An antibody fragment aimed at this Clostridium acetyltransferase faces a chemically mixed surface. Aromatic rings that favor burial lie among charged and polar groups, which give up their surrounding water only at a cost. Here a nanobody has to accommodate both. Nothing below is measured: every structure and every effect on binding is computed.

Target sequence: MAEIKEGNHKFYIGADEDNIKAVVTYMDSGENNIILDHTFVSPELRGKNIGQQLVKRVVDFARQHNKKIIPQCWFAEEEFVSHKEYEDVWFK

Starting nanobody: QVQLQESGGGLVQAGGSLRLSCAASGSDFELIVVDWDRQAPGKQRELVATIEYGGETRYADSVKGRFTISRDNAKNTVYLQMNSLKPEDTAVYYCNALVLSSSNRFETYWGQGTQVTVSS

Structure prediction before any mutation:
Amino acid sequence: MAEIKEGNHKFYIGADEDNIKAVVTYMDSGENNIILDHTFVSPELRGKNIGQQLVKRVVDFARQHNKKIIPQCWFAEEEFVSHKEYEDVWFK
Amino acid sequence: QVQLQESGGGLVQAGGSLRLSCAASGSDFELIVVDWDRQAPGKQRELVATIEYGGETRYADSVKGRFTISRDNAKNTVYLQMNSLKPEDTAVYYCNALVLSSSNRFETYWGQGTQVTVSS
């Protein structure tokens, strides 16, 4: 399993923030929300559910910090639509 | 560092057209994902259109068939052609981008926004 690491306003797979192969980014939106604004998975990692794992990592982060997520990336929005268990952190 | 600057907003009558530009400047970077978002007064910011590095595009249902996102890699500029404008398209339009730098870092940048006002 690829290890998902925490960076500055991002979670990623790669050796470090200068060698990222897959990433999800977010920004703060007020005190209680985050905007999930981009996902990217390098071609060599596609087909391995990496994007889904990155979105889940943001969900876990939001739960841990009592935040809601505004998905501003269509990949993330589709994940939230297809995962009823994410409803607790989905800011609609 | 990368800077994003929107332009092309203004006042237009319903049924008219505008073309927004998002010009990216800086040294040695690639635009991996570029979005146009918009925010009307008192409303949440919403995703309008997206273009990815390989040219794949996607649109919000409310603008499909009326708006077209495109990019000119030589100029590092992304455009939003907005046709058949409606009063409900009135908003501040923002571009934002996931950027890959020459140092292999992924960073997100946001523009300052450009006002679009559609009068009836």

Residues are numbered sequentially along each chain, not by an antibody scheme. Every swap is in the nanobody, whose binding loops are CDR1, CDR2 and CDR3.

## Asn104Gly and Thr108Ser

In CDR3, Asn104 grazes the target's Glu17 to Ile20 stretch, while Thr108 skims target Thr25, Asp37 and His38. Which way does binding move when both shrink?

Prediction: Sharply upward, and both swaps are kept. Ser108 hydrogen-bonds to target Asp37 and His38, while Gly104 still makes little contact. Binder Arg105 and Glu107 gain salt bridges to target Glu17 and Lys10 respectively, although Arg105 also nears that lysine's positive charge. The loop may settle more comfortably, but neither swap can claim the credit alone.

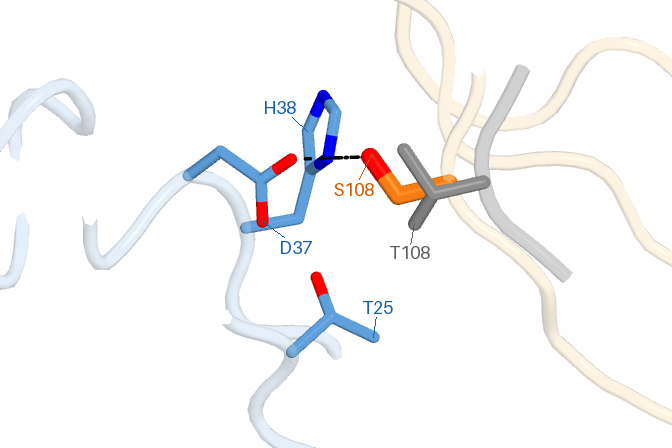
Thr108Ser beside target Thr25, Asp37 and His38, with the old side chain gray, the new one orange and target residues blue. Only one of the repeated predictions is pictured each time, with dashes for its possible hydrogen bonds; a bond that most other predictions lack is treated as absent in the text.

## Val33Ile

Val33 in CDR1 rests against target His38. Is binding preserved with isoleucine?

Prediction: Preserved and improved, so Ile33 stays. It touches the same histidine, and its extra carbon probably fills the space better.

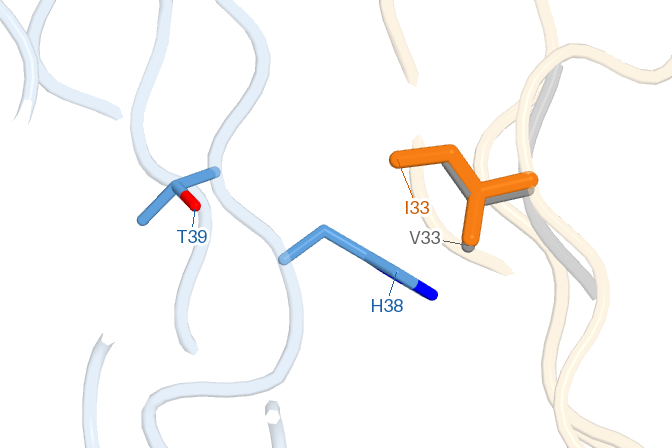
Val33Ile with target His38 and Thr39.

## Ile33Gly and Arg58Ala

Ile33 covers target His38, while Arg58 in CDR2 lies against target Trp74 and pairs with Glu78. Does trimming both improve binding, or is it a liability?

Prediction: It's a serious liability. Gly33 hardly reaches the histidine, which also loses its hydrogen bonds from binder Asp35 and Ser108. Ala58 still meets the tryptophan but has no salt bridge. Lost packing and lost charge pairing could both contribute.

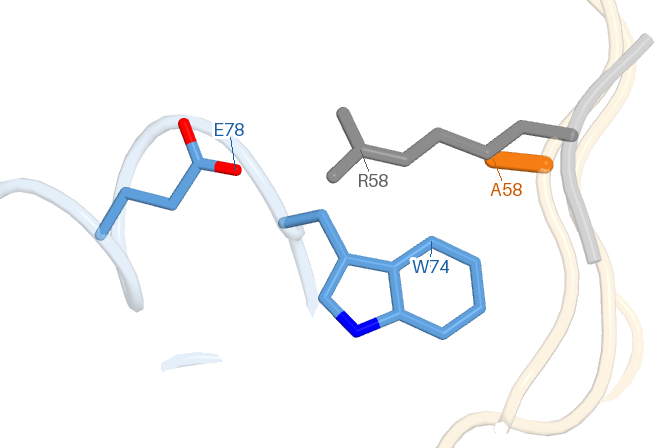
Arg58Ala with target Trp74 and Glu78.

## Ile32Gln and Ser108Pro

Ile32 in CDR1 leans on target Phe40, and Ser108 bonds to target Asp37 and His38. Would this variant be a stronger or weaker candidate?

Prediction: Much weaker, it seems. Gln32 only brushes the ring, and Pro108 sits against target Thr25 without serine's hydrogen bonds. Proline has neither a hydroxyl nor a backbone NH to donate, though either swap could be responsible.

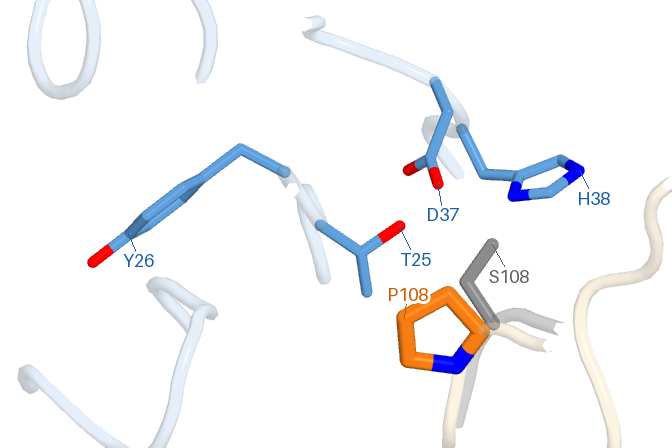
Ser108Pro with target Thr25, Tyr26, Asp37 and His38.

## Ser108Arg

Now only the serine facing target Asp37 and His38 changes. Does binding go up, go down or stay flat?

Prediction: Down, by a lot. Arg108 cannot be placed reliably. Despite the nearby negative charge, there may be too little room for so long a side chain.

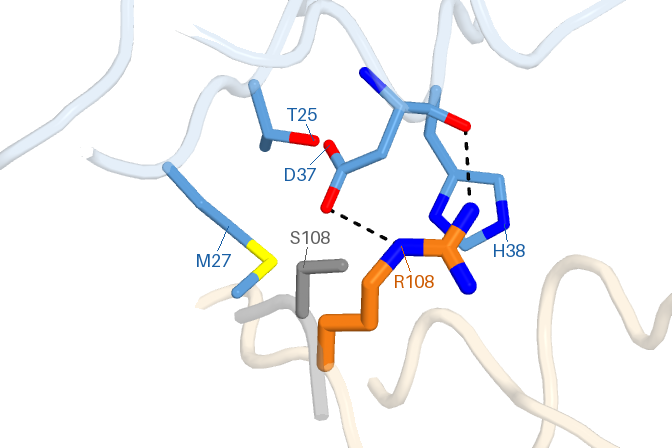
Ser108Arg with target Thr25, Met27, Asp37 and His38.

## Glu107Asp

Glu107 in CDR3 forms a salt bridge with target Lys10. Does shortening it make the association less stable?

Prediction: No, it becomes more stable, and Asp107 joins the best design so far. The salt bridge persists, so the contacts don't explain the gain. A shorter side chain may lose less freedom on pairing.

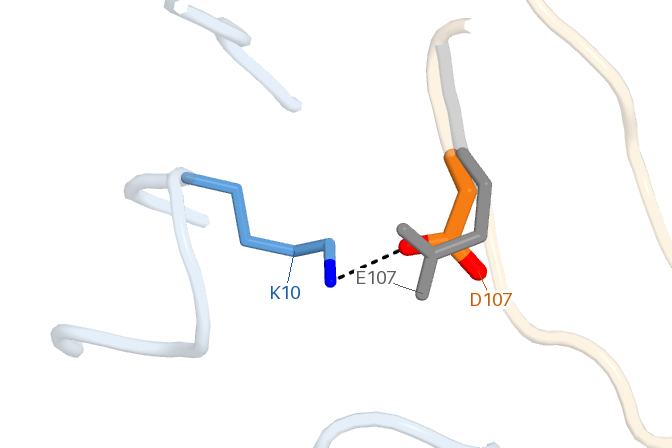
Glu107Asp with target Lys10.

## Leu98Phe

Leu98 in CDR3 nestles against target His38 and Phe40. In which direction does an aromatic ring here shift binding?

Prediction: Steeply downward. Phe98 keeps both partners and reaches target Val23 and Thr25 too, but binder Ile32 loses its hold on Phe40. The ring appears to disrupt neighboring packing, so touching more residues need not mean fitting better.

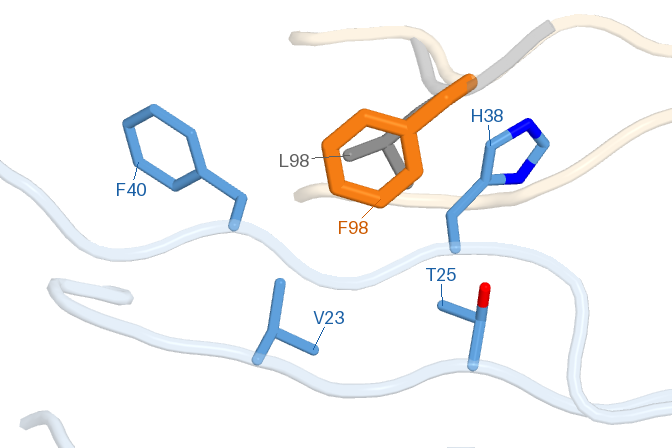
Leu98Phe with target Val23, Thr25, His38 and Phe40.

## Leu98Phe and Gly104Leu

The same swap beside target His38 and Phe40 now accompanies a leucine in place of Gly104, which skirts target Glu17 to Ile20. Is binding preserved?

Prediction: No, it's greatly reduced. Leu104 meets target Asn19 and makes a backbone hydrogen bond with Ile20. However, Phe98 spreads out as before, and binder Ile32, Leu47 and Phe106 lose contacts with target Phe40, Cys73 and Lys10 respectively. Phe98 is damaging by itself, and Leu104 fails to rescue it.

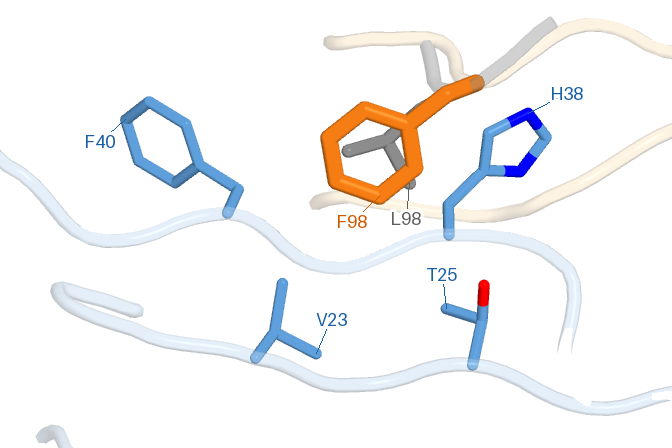
Leu98Phe in the double variant, with target Val23, Thr25, His38 and Phe40.

## Arg105Asn and Phe106Trp

In CDR3, Arg105 lies along target Glu17 and Asp18, forming a salt bridge with the former. Phe106 covers target Ile20, Val23 and Phe40. Are these swaps an improvement or a liability?

Prediction: A major liability. Asn105 makes only faint contact and no salt bridge. Trp106 retains phenylalanine's partners, but binder Leu98 parts from target Phe40. The missing charge, the added bulk or both may be to blame.

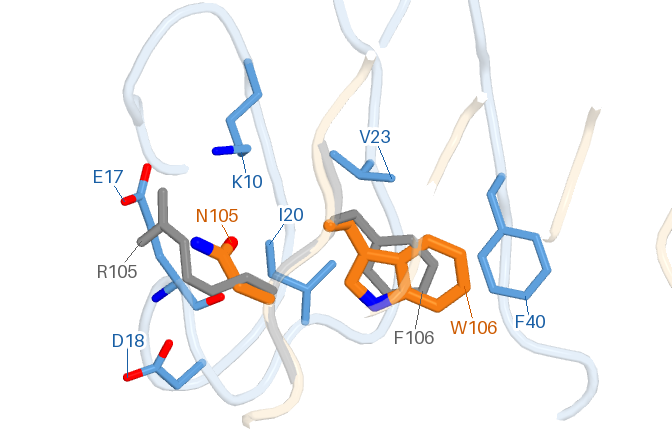
Arg105Asn and Phe106Trp with target Lys10, Glu17, Asp18, Ile20, Val23 and Phe40.

## Asp35Ser

Asp35 in CDR1 hydrogen-bonds to target His38. Would serine make a stronger or weaker candidate?

Prediction: Neither; it seems equivalent, and Asp35 stays. Ser35 scarcely reaches the histidine, and binder Ser108 loses its bond to it too. These hydrogen bonds apparently add little, perhaps because water can replace them.

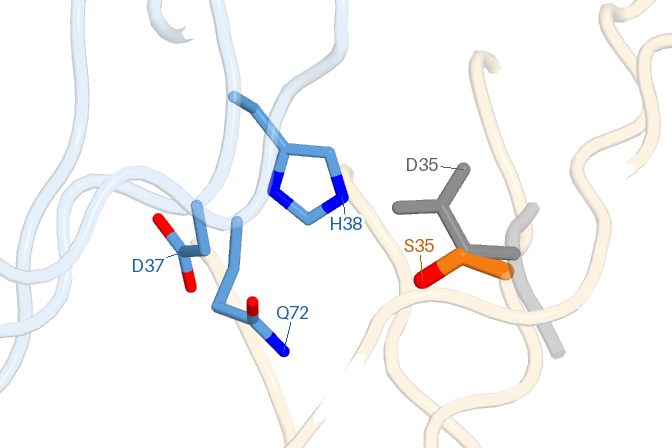
Asp35Ser with target Asp37, His38 and Gln72.

## Ile32Leu and Gly104Asn

Ile32 contacts target Phe40, while Gly104, lightly touching target Glu17 to Ile20, reverts to its starting identity. Is binding up, down or flat?

Prediction: Down. Both new residues keep similar contacts, but binder Leu98 no longer meets target Phe40. Altered branching may disturb the packing, or the loop may miss glycine's flexibility.

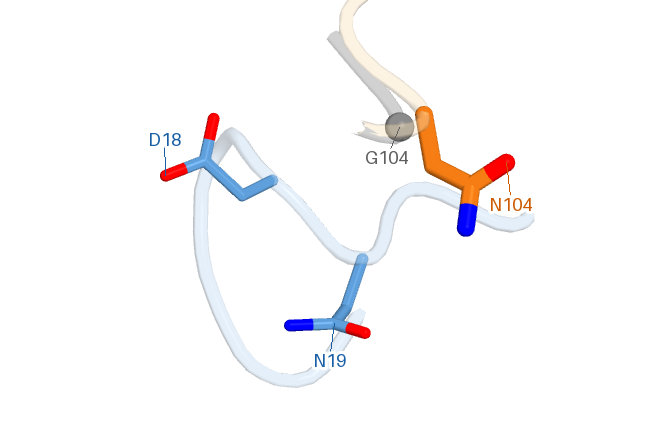
Gly104Asn with target Asp18 and Asn19.

## Leu98Ser

The leucine against target His38 and Phe40 becomes small and polar. Is the association less stable?

Prediction: Yes, much less stable. The position of Ser98 is uncertain, so its contacts offer no explanation. Since phenylalanine also fares badly, this spot probably needs a medium-sized hydrophobic group.

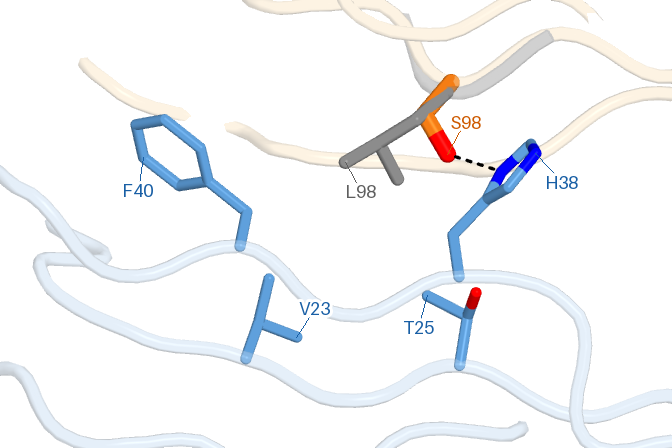
Leu98Ser with target Val23, Thr25, His38 and Phe40.

## Leu100Arg and Ser108Thr

Leu100 in CDR3 has no lasting target contact. Ser108 touches target Thr25 and bonds to Asp37 and His38. Which way does binding move?

Prediction: It stays about level, and neither swap is kept. Arg100 finds no steady partner. Thr108 hydrogen-bonds to target Thr25 and His38 and rests against Asp37, which loses a bond from binder Asn96. Threonine seems tolerable in this setting, plausibly because it is small and retains a hydroxyl.

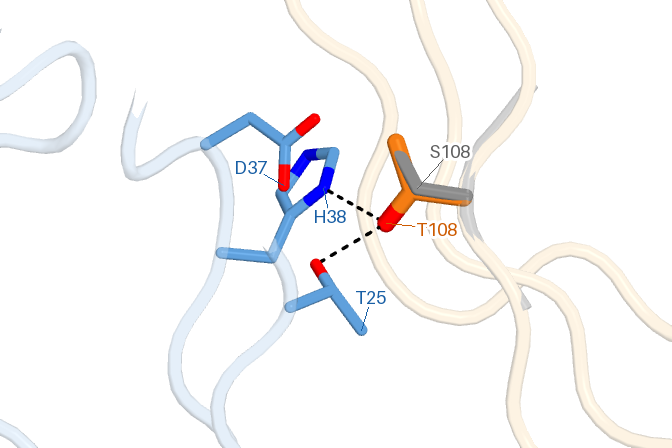
Ser108Thr with target Thr25, Asp37 and His38.

## Arg105Lys and Ser108Lys

Lysines replace Arg105, paired with target Glu17, and Ser108, bonded to target Asp37 and His38. Does binding hold up?

Prediction: No, it falls sharply. Neither lysine takes a well-defined position. The resemblance to Ser108Arg suggests crowding at 108, leaving the separate effect of Lys105 unknown.

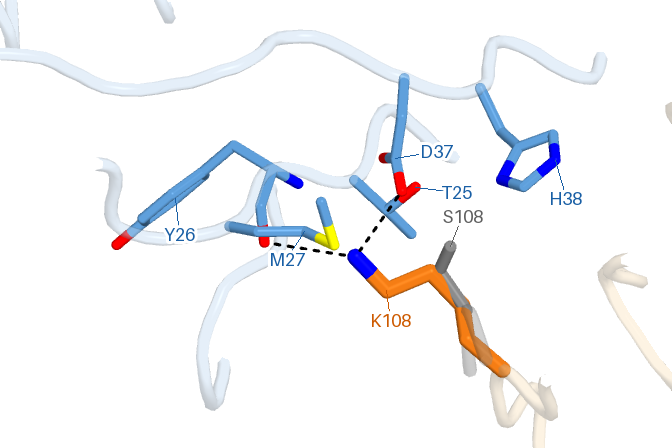
Ser108Lys with target Thr25, Tyr26, Met27, Asp37 and His38.

## Gly54Asp and Leu100Val

Neither Gly54 in CDR2 nor Leu100 in CDR3 consistently touches the target. Do these swaps improve binding, or are they a liability?

Prediction: They improve it, and both carry forward. Neither new residue makes steady contact, but binder Tyr53 now lies against target Phe40. An indirect change in loop shape is plausible, arising from either swap or both.

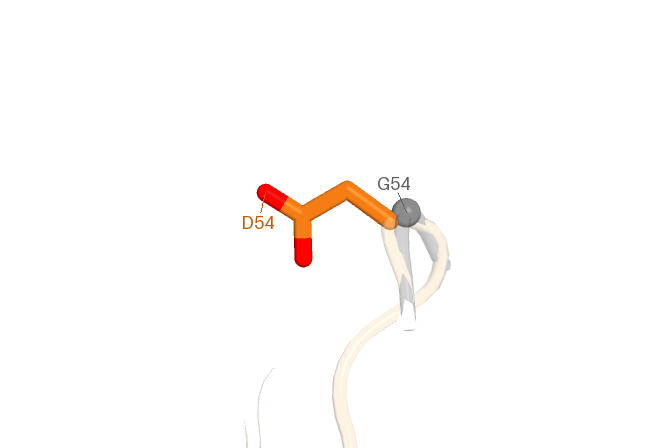
Gly54Asp, with no target residue near enough to draw.

## Tyr53Phe and Ser108Pro

Tyr53 in CDR2 meets target Phe40, and Ser108 engages target Thr25, Asp37 and His38. Is a variant without their hydroxyls a stronger or weaker candidate?

Prediction: Far weaker, it seems. Phe53 has no steady contact, and Pro108 keeps only target Thr25. Binder Trp110 picks up target Asp37, but binder Asn96 loses its bond there and Leu98 leaves target Phe40. Proline is a suspect, though it is never tried alone.

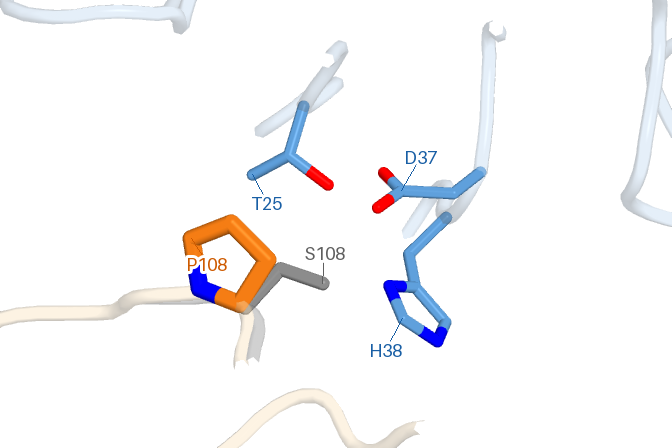
Ser108Pro with target Thr25, Asp37 and His38.

## What this target wants

The best design overall carries Val33Ile, Gly54Asp, Leu100Val, Asn104Gly, Glu107Asp and Thr108Ser. It is predicted to be a far better binder than the start, with a confidently modelled interface.

Final nanobody: QVQLQESGGGLVQAGGSLRLSCAASGSDFELIIVDWDRQAPGKQRELVATIEYDGETRYADSVKGRFTISRDNAKNTVYLQMNSLKPEDTAVYYCNALVVSSSGRFDSYWGQGTQVTVSS

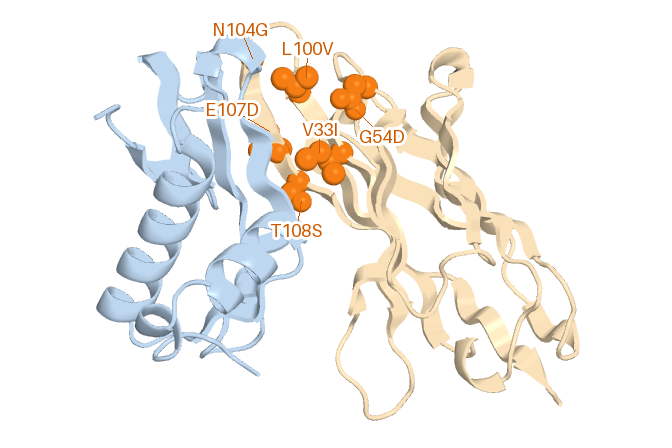
The final complex, with the target pale blue, the binder pale orange and side chains that differ from the start as orange spheres.

The predictions favor closely fitted hydrophobic cover for target His38 and Phe40, supplied by binder Ile32, Ile33, Tyr53, Leu98 and Phe106. Beside target Asp37, they favor a small hydroxyl-bearing residue at binder position 108.

Around that core, the favored design has a flexible Gly104 and complementary charges: binder Arg58, Arg105 and Asp107 face target Glu78, the Glu17 and Asp18 pair, and Lys10 respectively. Framework residues Arg45, Leu47 and Trp110 add contacts whose importance is untested, while the hydrogen bond from binder Asp35 looks dispensable.

The predictions argue against phenylalanine or serine at 98 and long positive side chains at 108. With less certainty, because the swaps come in pairs, they also discourage proline at 108, a polar residue at 32 and stripping the side chains from 33 and 58.